The surface covered by the binder in this work was a mostly helical face of a HEAT repeat domain-containing protein from Pseudomonadota. It mixed charged and polar side chains with leucines and aromatic rings, and took in a few loop residues. The binder was a nanobody (VHH) of 116 residues.

Target sequence: MYNKFDTCISDFSHESEPGDYWYDCAILESTKILKQFDNNDWDLLLKQLNSKPVFWQKRLVECLDDLHNPYELEIILDLINTDDDDLFITCVDSLRFLNLSSLDNLKKDWLLSKIETLLGKASPPVKRILEGLIVKIN

Starting nanobody: QVQLVESGGGLVRTGGSLRLSCAASGSTKGSYTFKWYRQAPGLQREWIATIFSTGNTVYASSVEGRFTGSRENEETVYLYLNNLEPEDTAVYYCEVWEWFEGEYYWGQGTQVTVSS

This is the structural model for those sequences.
Amino acid sequence: MYNKFDTCISDFSHESEPGDYWYDCAILESTKILKQFDNNDWDLLLKQLNSKPVFWQKRLVECLDDLHNPYELEIILDLINTDDDDLFITCVDSLRFLNLSSLDNLKKDWLLSKIETLLGKASPPVKRILEGLIVKIN
Amino acid sequence: QVQLVESGGGLVRTGGSLRLSCAASGSTKGSYTFKWYRQAPGLQREWIATIFSTGNTVYASSVEGRFTGSRENEETVYLYLNNLEPEDTAVYYCEVWEWFEGEYYWGQGTQVTVSS
Repeated sequence: MYNKFDTCISDFSHESEPGDYWYDCAILESTKILKQFDNNDWDLLLKQLNSKPVFWQKRLVECLDDLHNPYELEIILDLINTDDDDLFITCVDSLRFLNLSSLDNLKKDWLLSKIETLLGKASPPVKRILEGLIVKIN
Repeated sequence: QVQLVESGGGLVRTGGSLRLSCAASGSTKGSYTFKWYRQAPGLQREWIATIFSTGNTVYASSVEGRFTGSRENEETVYLYLNNLEPEDTAVYYCEVWEWFEGEYYWGQGTQVTVSS
């Protein structure tokens, strides 16, 4: 199932904002494929993750919605340590709805510091996302 | 700069049990996600278990029900090998991803040999 997922989202991984067809249609097909992953598919995805382009990583995080599995948090934690602000915000948007009791204080401190550098220039919708994670971590 | 040391391997009869451990040293950067792999002679390295920083554990189908992973603390995990068969004979490795530096670390491996 991994190769099928990779093929599907690669077509939408050429730019930060892939357009309405992704958000209205293709994301649903991609998410259905993720829900069919077995543990070997998930392990392969994690192994390949850091070799993928940033926009591929962003499409993946956009597909991670309420999977109720240990892979969801692990993927977001892997990707959120990034220099790409759009990917970081995408990761924060997902992370603020997850259980963070296992997140260590060093990572929490890093996240809070990064959020503070972005708050001053964030649009109102992005600011709400960033502040949502601040409240959840504190 | 993280060093991983596997231990607990040895010779055991079919149906026996072993406890493997993996200890990370040189860094105290919170809880790691540990992965267990094994490599039998002439075969490629096989993923067998992941012990997430959350405490959740997932297994490859080849070992599910026989092997159990657990976390002792932020830097140490165990892999309990039960109902061992000769096909489980391999060198067992652990791996971590060091988040702040973006580096993978591997141990030297521990040999498990299951005799008939």

All structures and binding effects described here were computed, and none was measured. A script chose the mutations and applied them to the best design so far, called the incumbent. Residues are numbered sequentially along each chain, without an antibody numbering scheme, and every mutation belongs to the binder.

## Variant 1: Lys35Tyr

Lys35Tyr replaced a flexible, positively charged side chain in CDR1 with an aromatic one. The starting nanobody had no reliable placement on the target, so no partners could be assigned to Lys35. If this mutation was made, the binder was predicted to bind worse. The variant could not be placed reliably either, which left the loss unexplained.

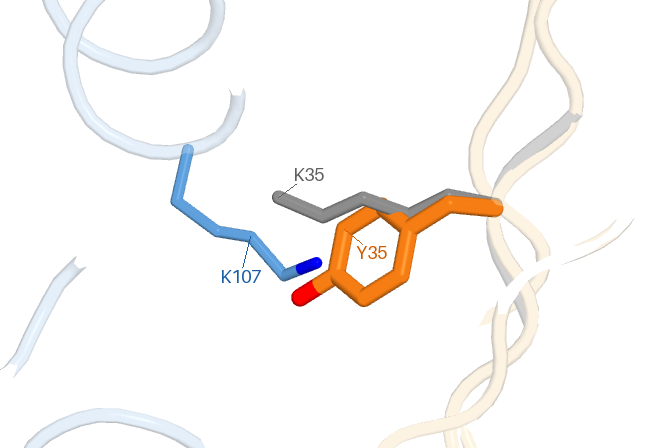
Lys35Tyr near target Lys107, with the old binder laid onto the new pose, the old side chain gray, the new one orange and the target residue blue. Here and below, any dashes link polar atoms that lie close in one sampled model; the description keeps to bonds found in a majority of the models.

## Variant 2: Lys35Gln

Lys35Gln put a neutral amide at the same position, where the lysine's contacts were unknown. Grafting it onto the incumbent loosened the predicted grip on the target. No dependable pose emerged, and the result showed only that removing this charge was not enough to help the starting design.

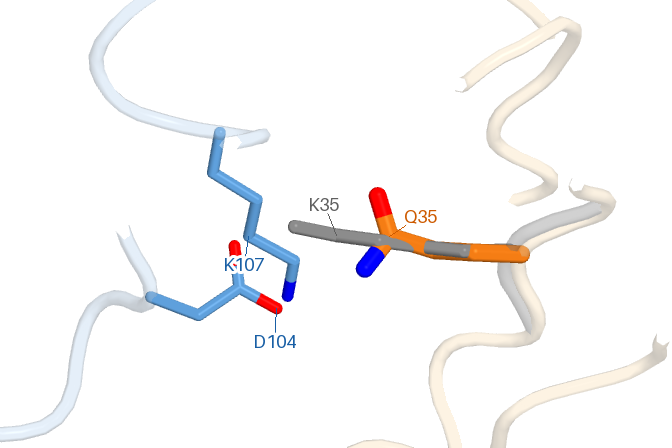
Lys35Gln with target Asp104 and Lys107, the old binder superposed on the new pose.

## Variant 3: Ser31Val and Phe52Tyr

Ser31Val made a small polar CDR1 residue branched and hydrophobic, while Phe52Tyr added a hydroxyl to a CDR2 ring. Neither original residue had established partners. Carrying both, the binder was impaired in predicted binding relative to the incumbent. Its position stayed uncertain, and the effects of the mutations could not be separated.

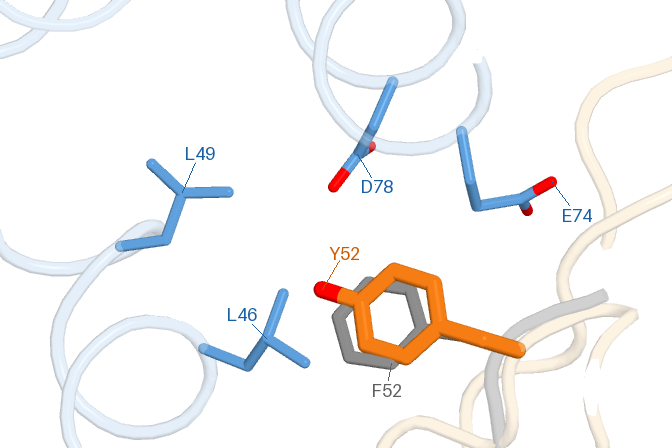
Phe52Tyr with target Leu46, Leu49, Glu74 and Asp78, the old binder laid onto the new pose.

## Variant 4: Ser53Thr

Ser53Thr kept the hydroxyl and added a methyl group at a CDR2 position whose contacts were undefined. Judged against the incumbent, this variant's modelled hold on the target was looser. There was no trustworthy complex to explain why so conservative a change hurt.

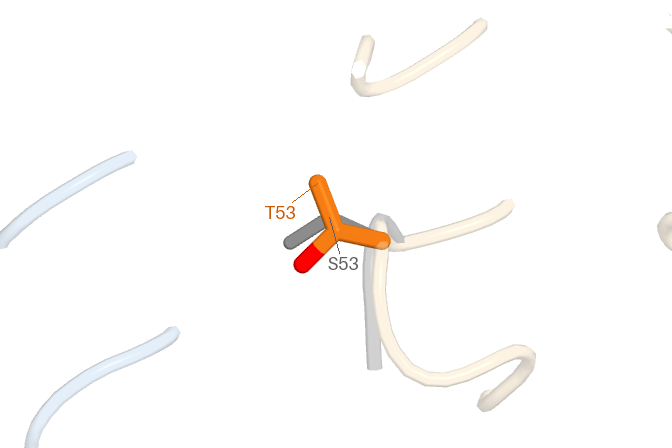
Ser53Thr, with the old binder laid onto the new pose and no target residue close enough to draw.

## Variant 5: Asn56Thr

Asn56Thr exchanged a CDR2 amide, also without known partners, for a branched side chain bearing a hydroxyl. With this mutation made, the binder was expected to bind worse than the incumbent. The binding geometry remained unresolved, as did the cause.

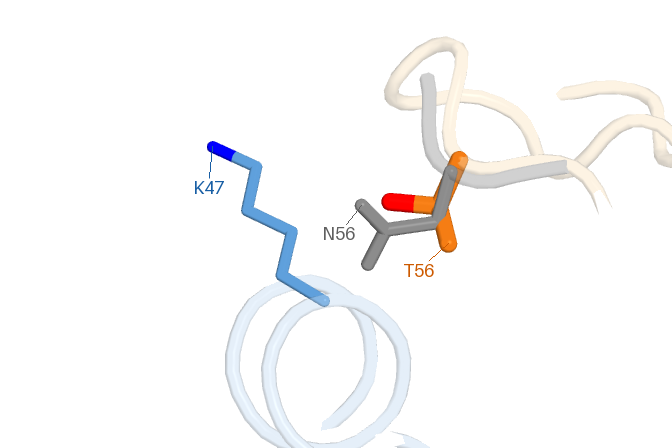
Asn56Thr near target Lys47, the old binder superposed on the new pose.

## Variant 6: Lys29Tyr and Ser53Asn

Lys29Tyr traded a charge for a ring in CDR1, and Ser53Asn introduced an amide in CDR2. What the old residues touched was unknown. Grafting the pair onto the incumbent weakened its computed grip. The variant found no convincing orientation, and neither mutation could be blamed individually.

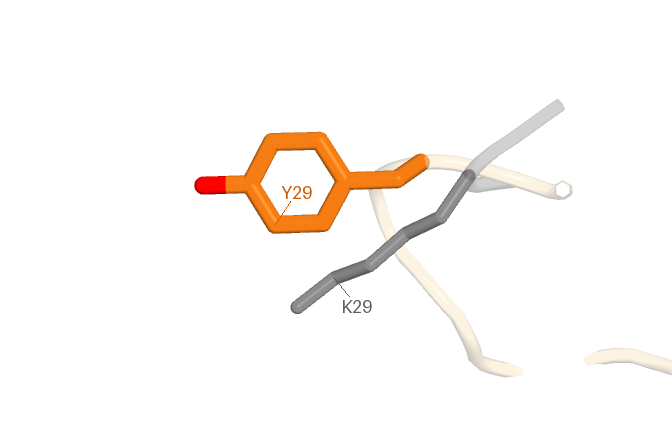
Lys29Tyr, with the old binder laid onto the new pose and no target residue within drawing range.

## Variant 7: Ser53Trp and Trp97Ser

Ser53Trp added a bulky indole to CDR2, while Trp97Ser removed one from CDR3. Neither position had assignable contacts. Carrying these mutations, the binder was poorer in predicted binding than the incumbent. Again no reliable structure offered a reason, and the starting sequence remained the incumbent.

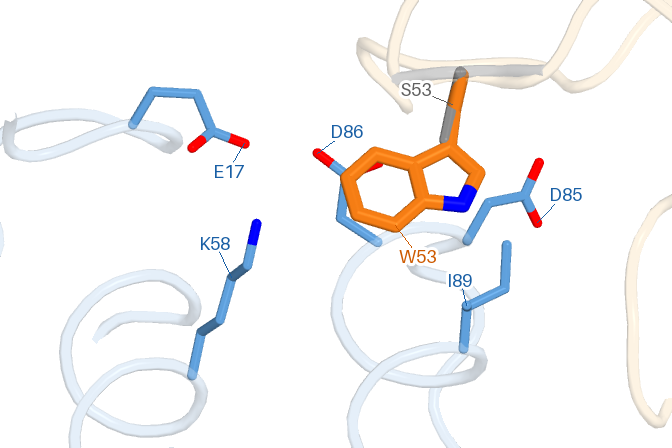
Ser53Trp with target Glu17, Lys58, Asp85, Asp86 and Ile89, the old binder laid onto the new pose.

## Variant 8: Thr57Pro and Trp99Phe

Thr57Pro restricted the CDR2 backbone, and Trp99Phe shrank an aromatic side chain in CDR3. The old residues had no defined partners. Judged against the incumbent, the variant's predicted hold was far firmer, and both mutations were carried forward.

The nanobody now had a well-defined pose. Its Phe99 nestled against target Leu77, Ile80, Lys107 and Trp110, with a backbone hydrogen bond to target Asn81. Those aliphatic groups and the indole made a natural setting for a hydrophobic ring. Binder Pro57 made no lasting contact with the target, but may have steadied CDR2 in a useful shape. Because the mutations arrived together, neither could claim the gain alone.

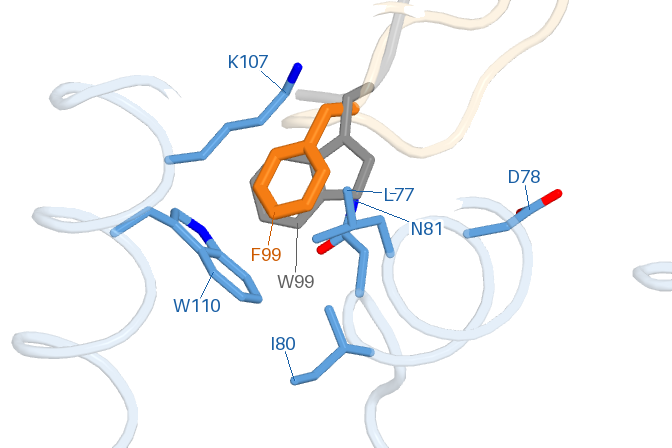
Trp99Phe among target Leu77, Asp78, Ile80, Asn81, Lys107 and Trp110.

## Variant 9: Lys29Phe and Phe99Trp

Lys29Phe changed a residue that only grazed target Leu106. Phe99Trp restored the larger ring where phenylalanine had lain against target Leu77, Ile80, Lys107 and Trp110. If both were made, the binder was predicted to bind worse, so the incumbent stayed.

Phe29 formed a backbone hydrogen bond to target Lys107. Trp99 hydrogen-bonded to the backbone of target Leu77, kept the backbone bond to Asn81, and rested against Asn81, Lys107 and Trp110. Elsewhere, binder Ser31 lost its backbone bond to target Asp104, and binder Phe100 came away from target Leu106 and Lys107. These losses may have outweighed the new bonds, though which mutation caused them was unclear.

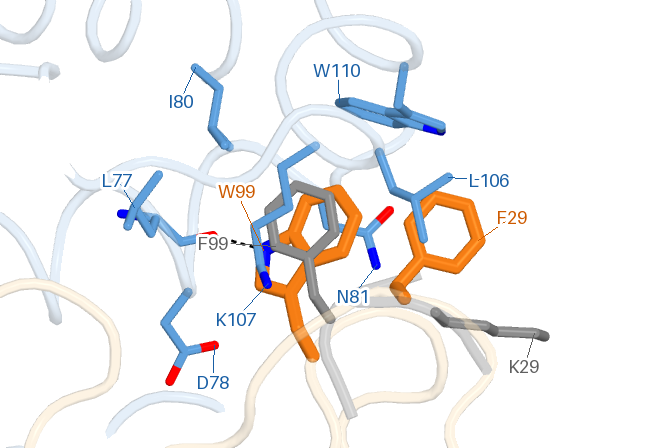
Phe99Trp and Lys29Phe with target Leu77, Ile80, Asn81, Leu106, Lys107 and Trp110.

## Variant 10: Ser31Gly and Phe52Met

Ser31Gly removed the side chain of a residue whose backbone hydrogen-bonded to target Asp104 and Lys107. Phe52Met replaced a ring lying against target Pro70, Tyr71 and Glu74. Grafting both onto the incumbent greatly loosened its predicted grip, and they were discarded.

The binder no longer had a dependable pose. Glycine may have made CDR1 too flexible, or methionine may have been a poor substitute for a flat ring. Either or both could have been responsible.

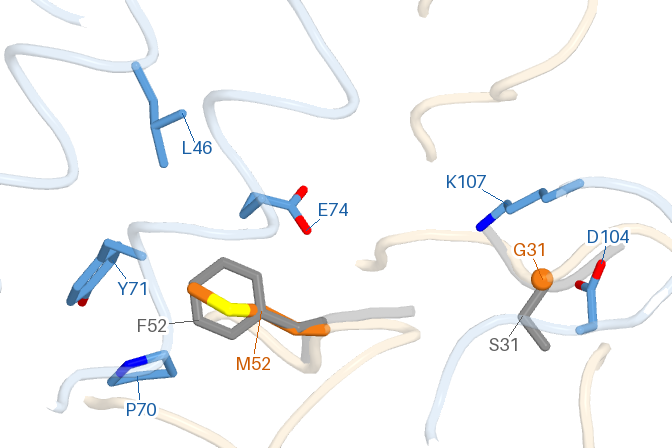
Phe52Met and Ser31Gly with target Leu46, Pro70, Tyr71, Glu74, Asp104 and Lys107.

## Variant 11: Lys35Tyr

Lys35Tyr was applied to a design in which the lysine formed a salt bridge with target Asp43. Carrying it, the binder was severely impaired in predicted binding relative to the incumbent, and lysine was retained.

The variant could not be placed with confidence. Tyrosine cannot form that salt bridge, and this version of the interface may have had too little support elsewhere to do without it.

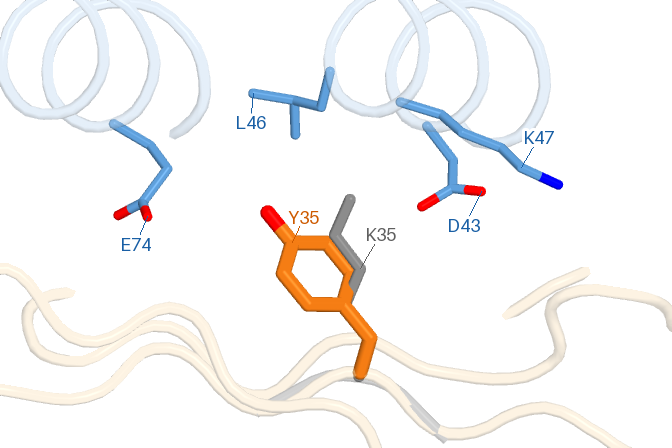
Lys35Tyr with target Asp43, Leu46, Lys47 and Glu74, the variant laid onto the earlier design's pose.

## Variant 12: Phe99Trp and Gly102Lys

Phe99Trp enlarged the ring beside target Leu77, Ile80, Lys107 and Trp110. Gly102Lys added a long side chain in CDR3, where glycine had just brushed target Asn81. Judged against the incumbent, the variant's modelled hold was firmer, and it became the new incumbent.

Lys102 hydrogen-bonded to target Asn50 and to the backbone of Asn81, while also lying along Asn81. Trp99 made the same contacts as in variant 9, including the bond to the target's Leu77 backbone, for which a phenyl ring has no donor. Binder Val58 gained contact with target Pro70. In exchange, binder Ser31, Thr54 and Tyr104 lost their links to target Asp104, Ser102 and Asp78, respectively.

Since Phe99Trp had now accompanied both a loss and a gain, its partner mutation probably mattered, although Gly102Lys was never tested alone. The pose also persisted with the original tryptophan back in place, hinting that Pro57 had contributed in variant 8.

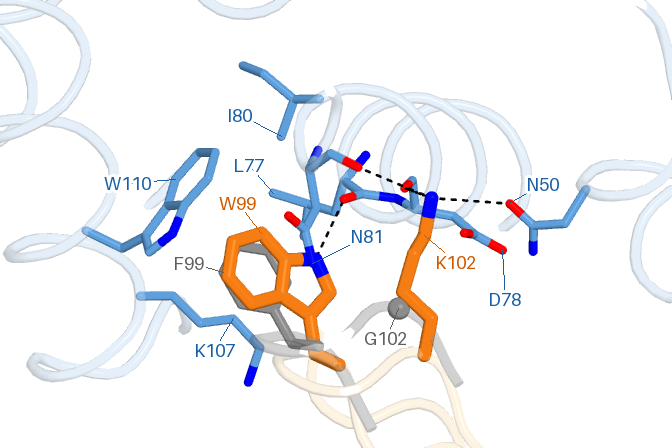
Phe99Trp and Gly102Lys with target Asn50, Leu77, Ile80, Asn81, Lys107 and Trp110.

## Variant 13: Gly30Tyr and Phe100Tyr

Gly30Tyr put a ring on a CDR1 residue that lightly touched target Asp104 and Leu106. Phe100Tyr added a hydroxyl to a CDR3 residue that sat against target Leu106, Lys107 and Trp110 and bonded through its backbone to Asn81. With both made, the binder was expected to bind far worse, and neither was kept.

The pose shifted. Tyr30 pressed against target Asp104, Leu106 and Lys107, while Tyr100 hydrogen-bonded to the Leu106 backbone and retained packing only with Trp110. Binder Val58 left target Pro70, and binder Lys102 lost its bond to target Asn50. Extra bulk near target Leu106 plausibly pushed the nanobody out of position.

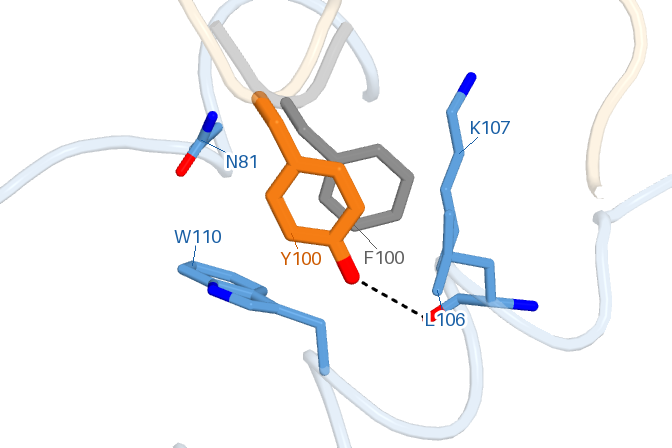
Phe100Tyr with target Asn81, Leu106, Lys107 and Trp110.

## Variant 14: Thr54Leu

Thr54Leu placed a larger, nonpolar side chain in CDR2, where threonine had touched target Leu73. Grafting it onto the incumbent loosened the computed grip, so threonine stayed.

Leu54 lay against target Ser102 and Leu103 instead, and binder Val58 lost contact with target Pro70. The site seemed to suit a compact side chain, perhaps one with a hydroxyl, better than added hydrophobic bulk.

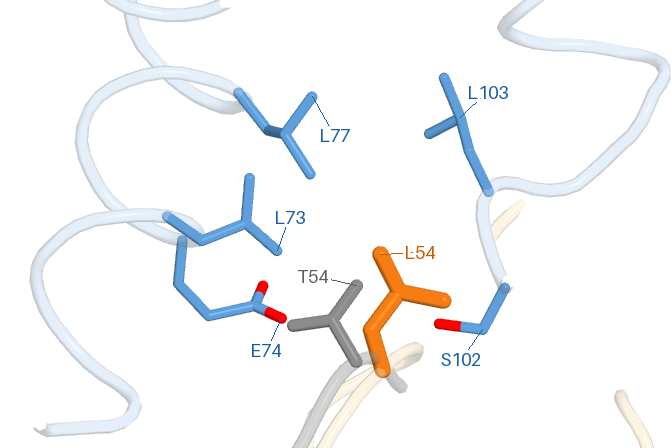
Thr54Leu with target Leu73, Glu74, Leu77, Ser102 and Leu103.

## Variant 15: Val58His and Phe100Met

Val58His changed a CDR2 residue resting on target Pro70 and Tyr71. Phe100Met removed the ring that met target Leu106, Lys107 and Trp110. Carrying the pair, the binder was weaker in predicted binding than the incumbent, which was retained.

His58 kept the same neighbors. Met100 still reached target Leu106 and Trp110 and held the backbone bond to Asn81, but no longer packed against Lys107. The lost ring or the greater polarity of histidine might have been the cost, but the contacts changed too little to settle it.

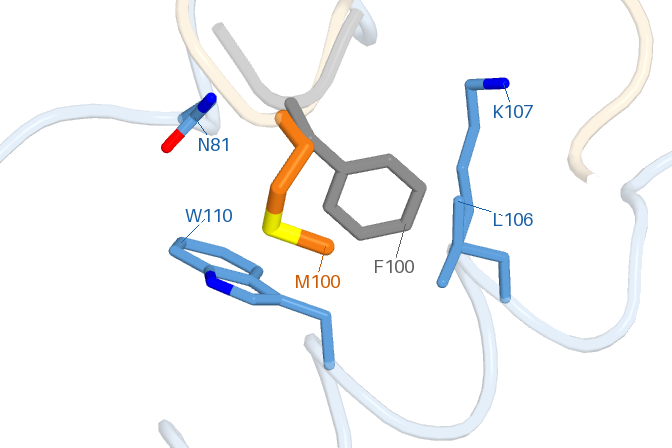
Phe100Met with target Asn81, Leu106, Lys107 and Trp110.

## Variant 16: Ser31Asp

Ser31Asp introduced a negative charge where serine made a backbone hydrogen bond to target Lys107. Judged against the incumbent, this variant's predicted hold was far looser, and it was dropped.

No reliable pose survived. Although aspartate can pair with lysine, target Asp104 was also nearby and may have repelled it. A lack of room for the larger side chain was another possibility.

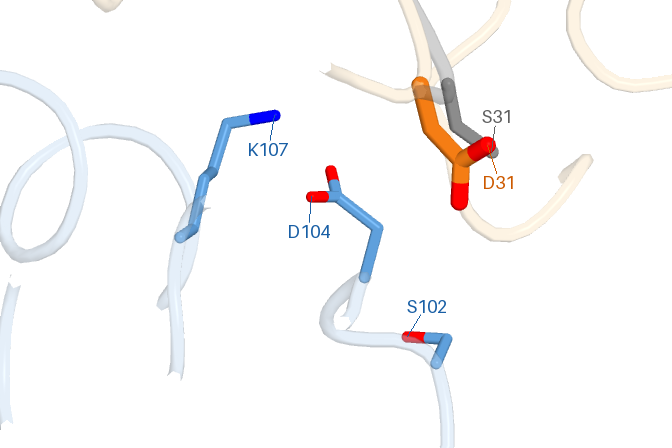
Ser31Asp with target Ser102, Asp104 and Lys107, the variant laid onto the earlier design's pose.

## Variant 17: Lys35Tyr

Lys35Tyr was made in the incumbent bearing Pro57, Trp99 and Lys102, where Lys35 still formed a salt bridge with target Asp43. If the mutation was made here, the binder was predicted to bind better, and it was kept.

Tyr35 lay against target Lys47, whose long aliphatic stem could support a ring. Target Asp43 gained a hydrogen bond from the binder's framework residue Trp47. Binder Thr54 regained contact with target Ser102, while binder Phe52 lost contact with target Pro70.

The same mutation had hurt in variants 1 and 11. This design differed from variant 11 only by Trp99 and Lys102, which suggested that CDR3 now anchored the pose well enough for the salt bridge to be traded for other contacts.

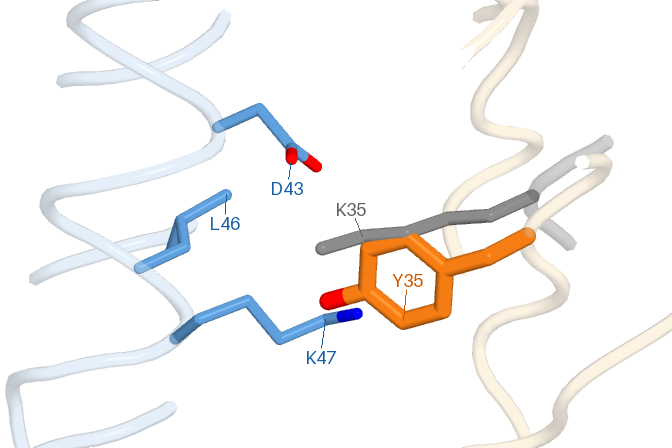
Lys35Tyr with target Asp43, Leu46 and Lys47.

## The best design

Variant 17 was the best overall, with a confidently modelled interface and far better predicted binding than the start. It carried Lys35Tyr, Thr57Pro and Gly102Lys, position 99 having returned to tryptophan.

Final sequence: QVQLVESGGGLVRTGGSLRLSCAASGSTKGSYTFYWYRQAPGLQREWIATIFSTGNPVYASSVEGRFTGSRENEETVYLYLNNLEPEDTAVYYCEVWEWFEKEYYWGQGTQVTVSS

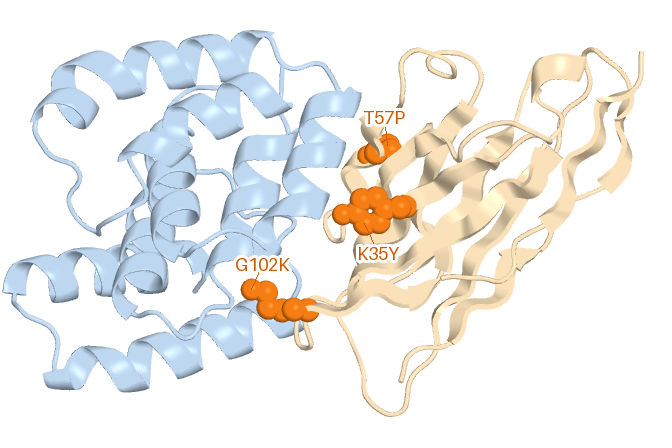
The whole final complex, with the target pale blue, the binder pale orange and the side chains that differ from the start as orange spheres.

## What the target wanted from a binder

The predictions favored aromatic CDR3 residues against the patch around target Trp110. Binder Trp99 combined packing with hydrogen bonds to target Leu77 and Asn81, although phenylalanine also fitted there, and binder Phe100 covered target Leu106 and Trp110. Beside them, binder Lys102 supplied a long hydrogen-bond donor reaching target Asn50 and Asn81.

In CDR1 and CDR2, the favored design had small hydroxyl-bearing residues: Ser31 bonded to target Asp104 and Lys107, Ser53 to target Lys107, and Thr54 to target Glu74. Hydrophobic Phe52 and Val58 covered target Tyr71, with Pro57 possibly shaping their loop.

Target Lys47 was surrounded by binder groups, with packing from Tyr35 and Tyr104, a hydrogen bond from Tyr37 and a salt bridge from Glu95. Tyrosine at 35 was favored only once Pro57, Trp99 and Lys102 were all present, and lysine did better before that.

The predictions argued most directly against aspartate at binder position 31 and leucine at 54. Rings at 29 or 30, and replacements for Phe52 or Phe100, were also disfavored, but were only ever tested alongside another mutation.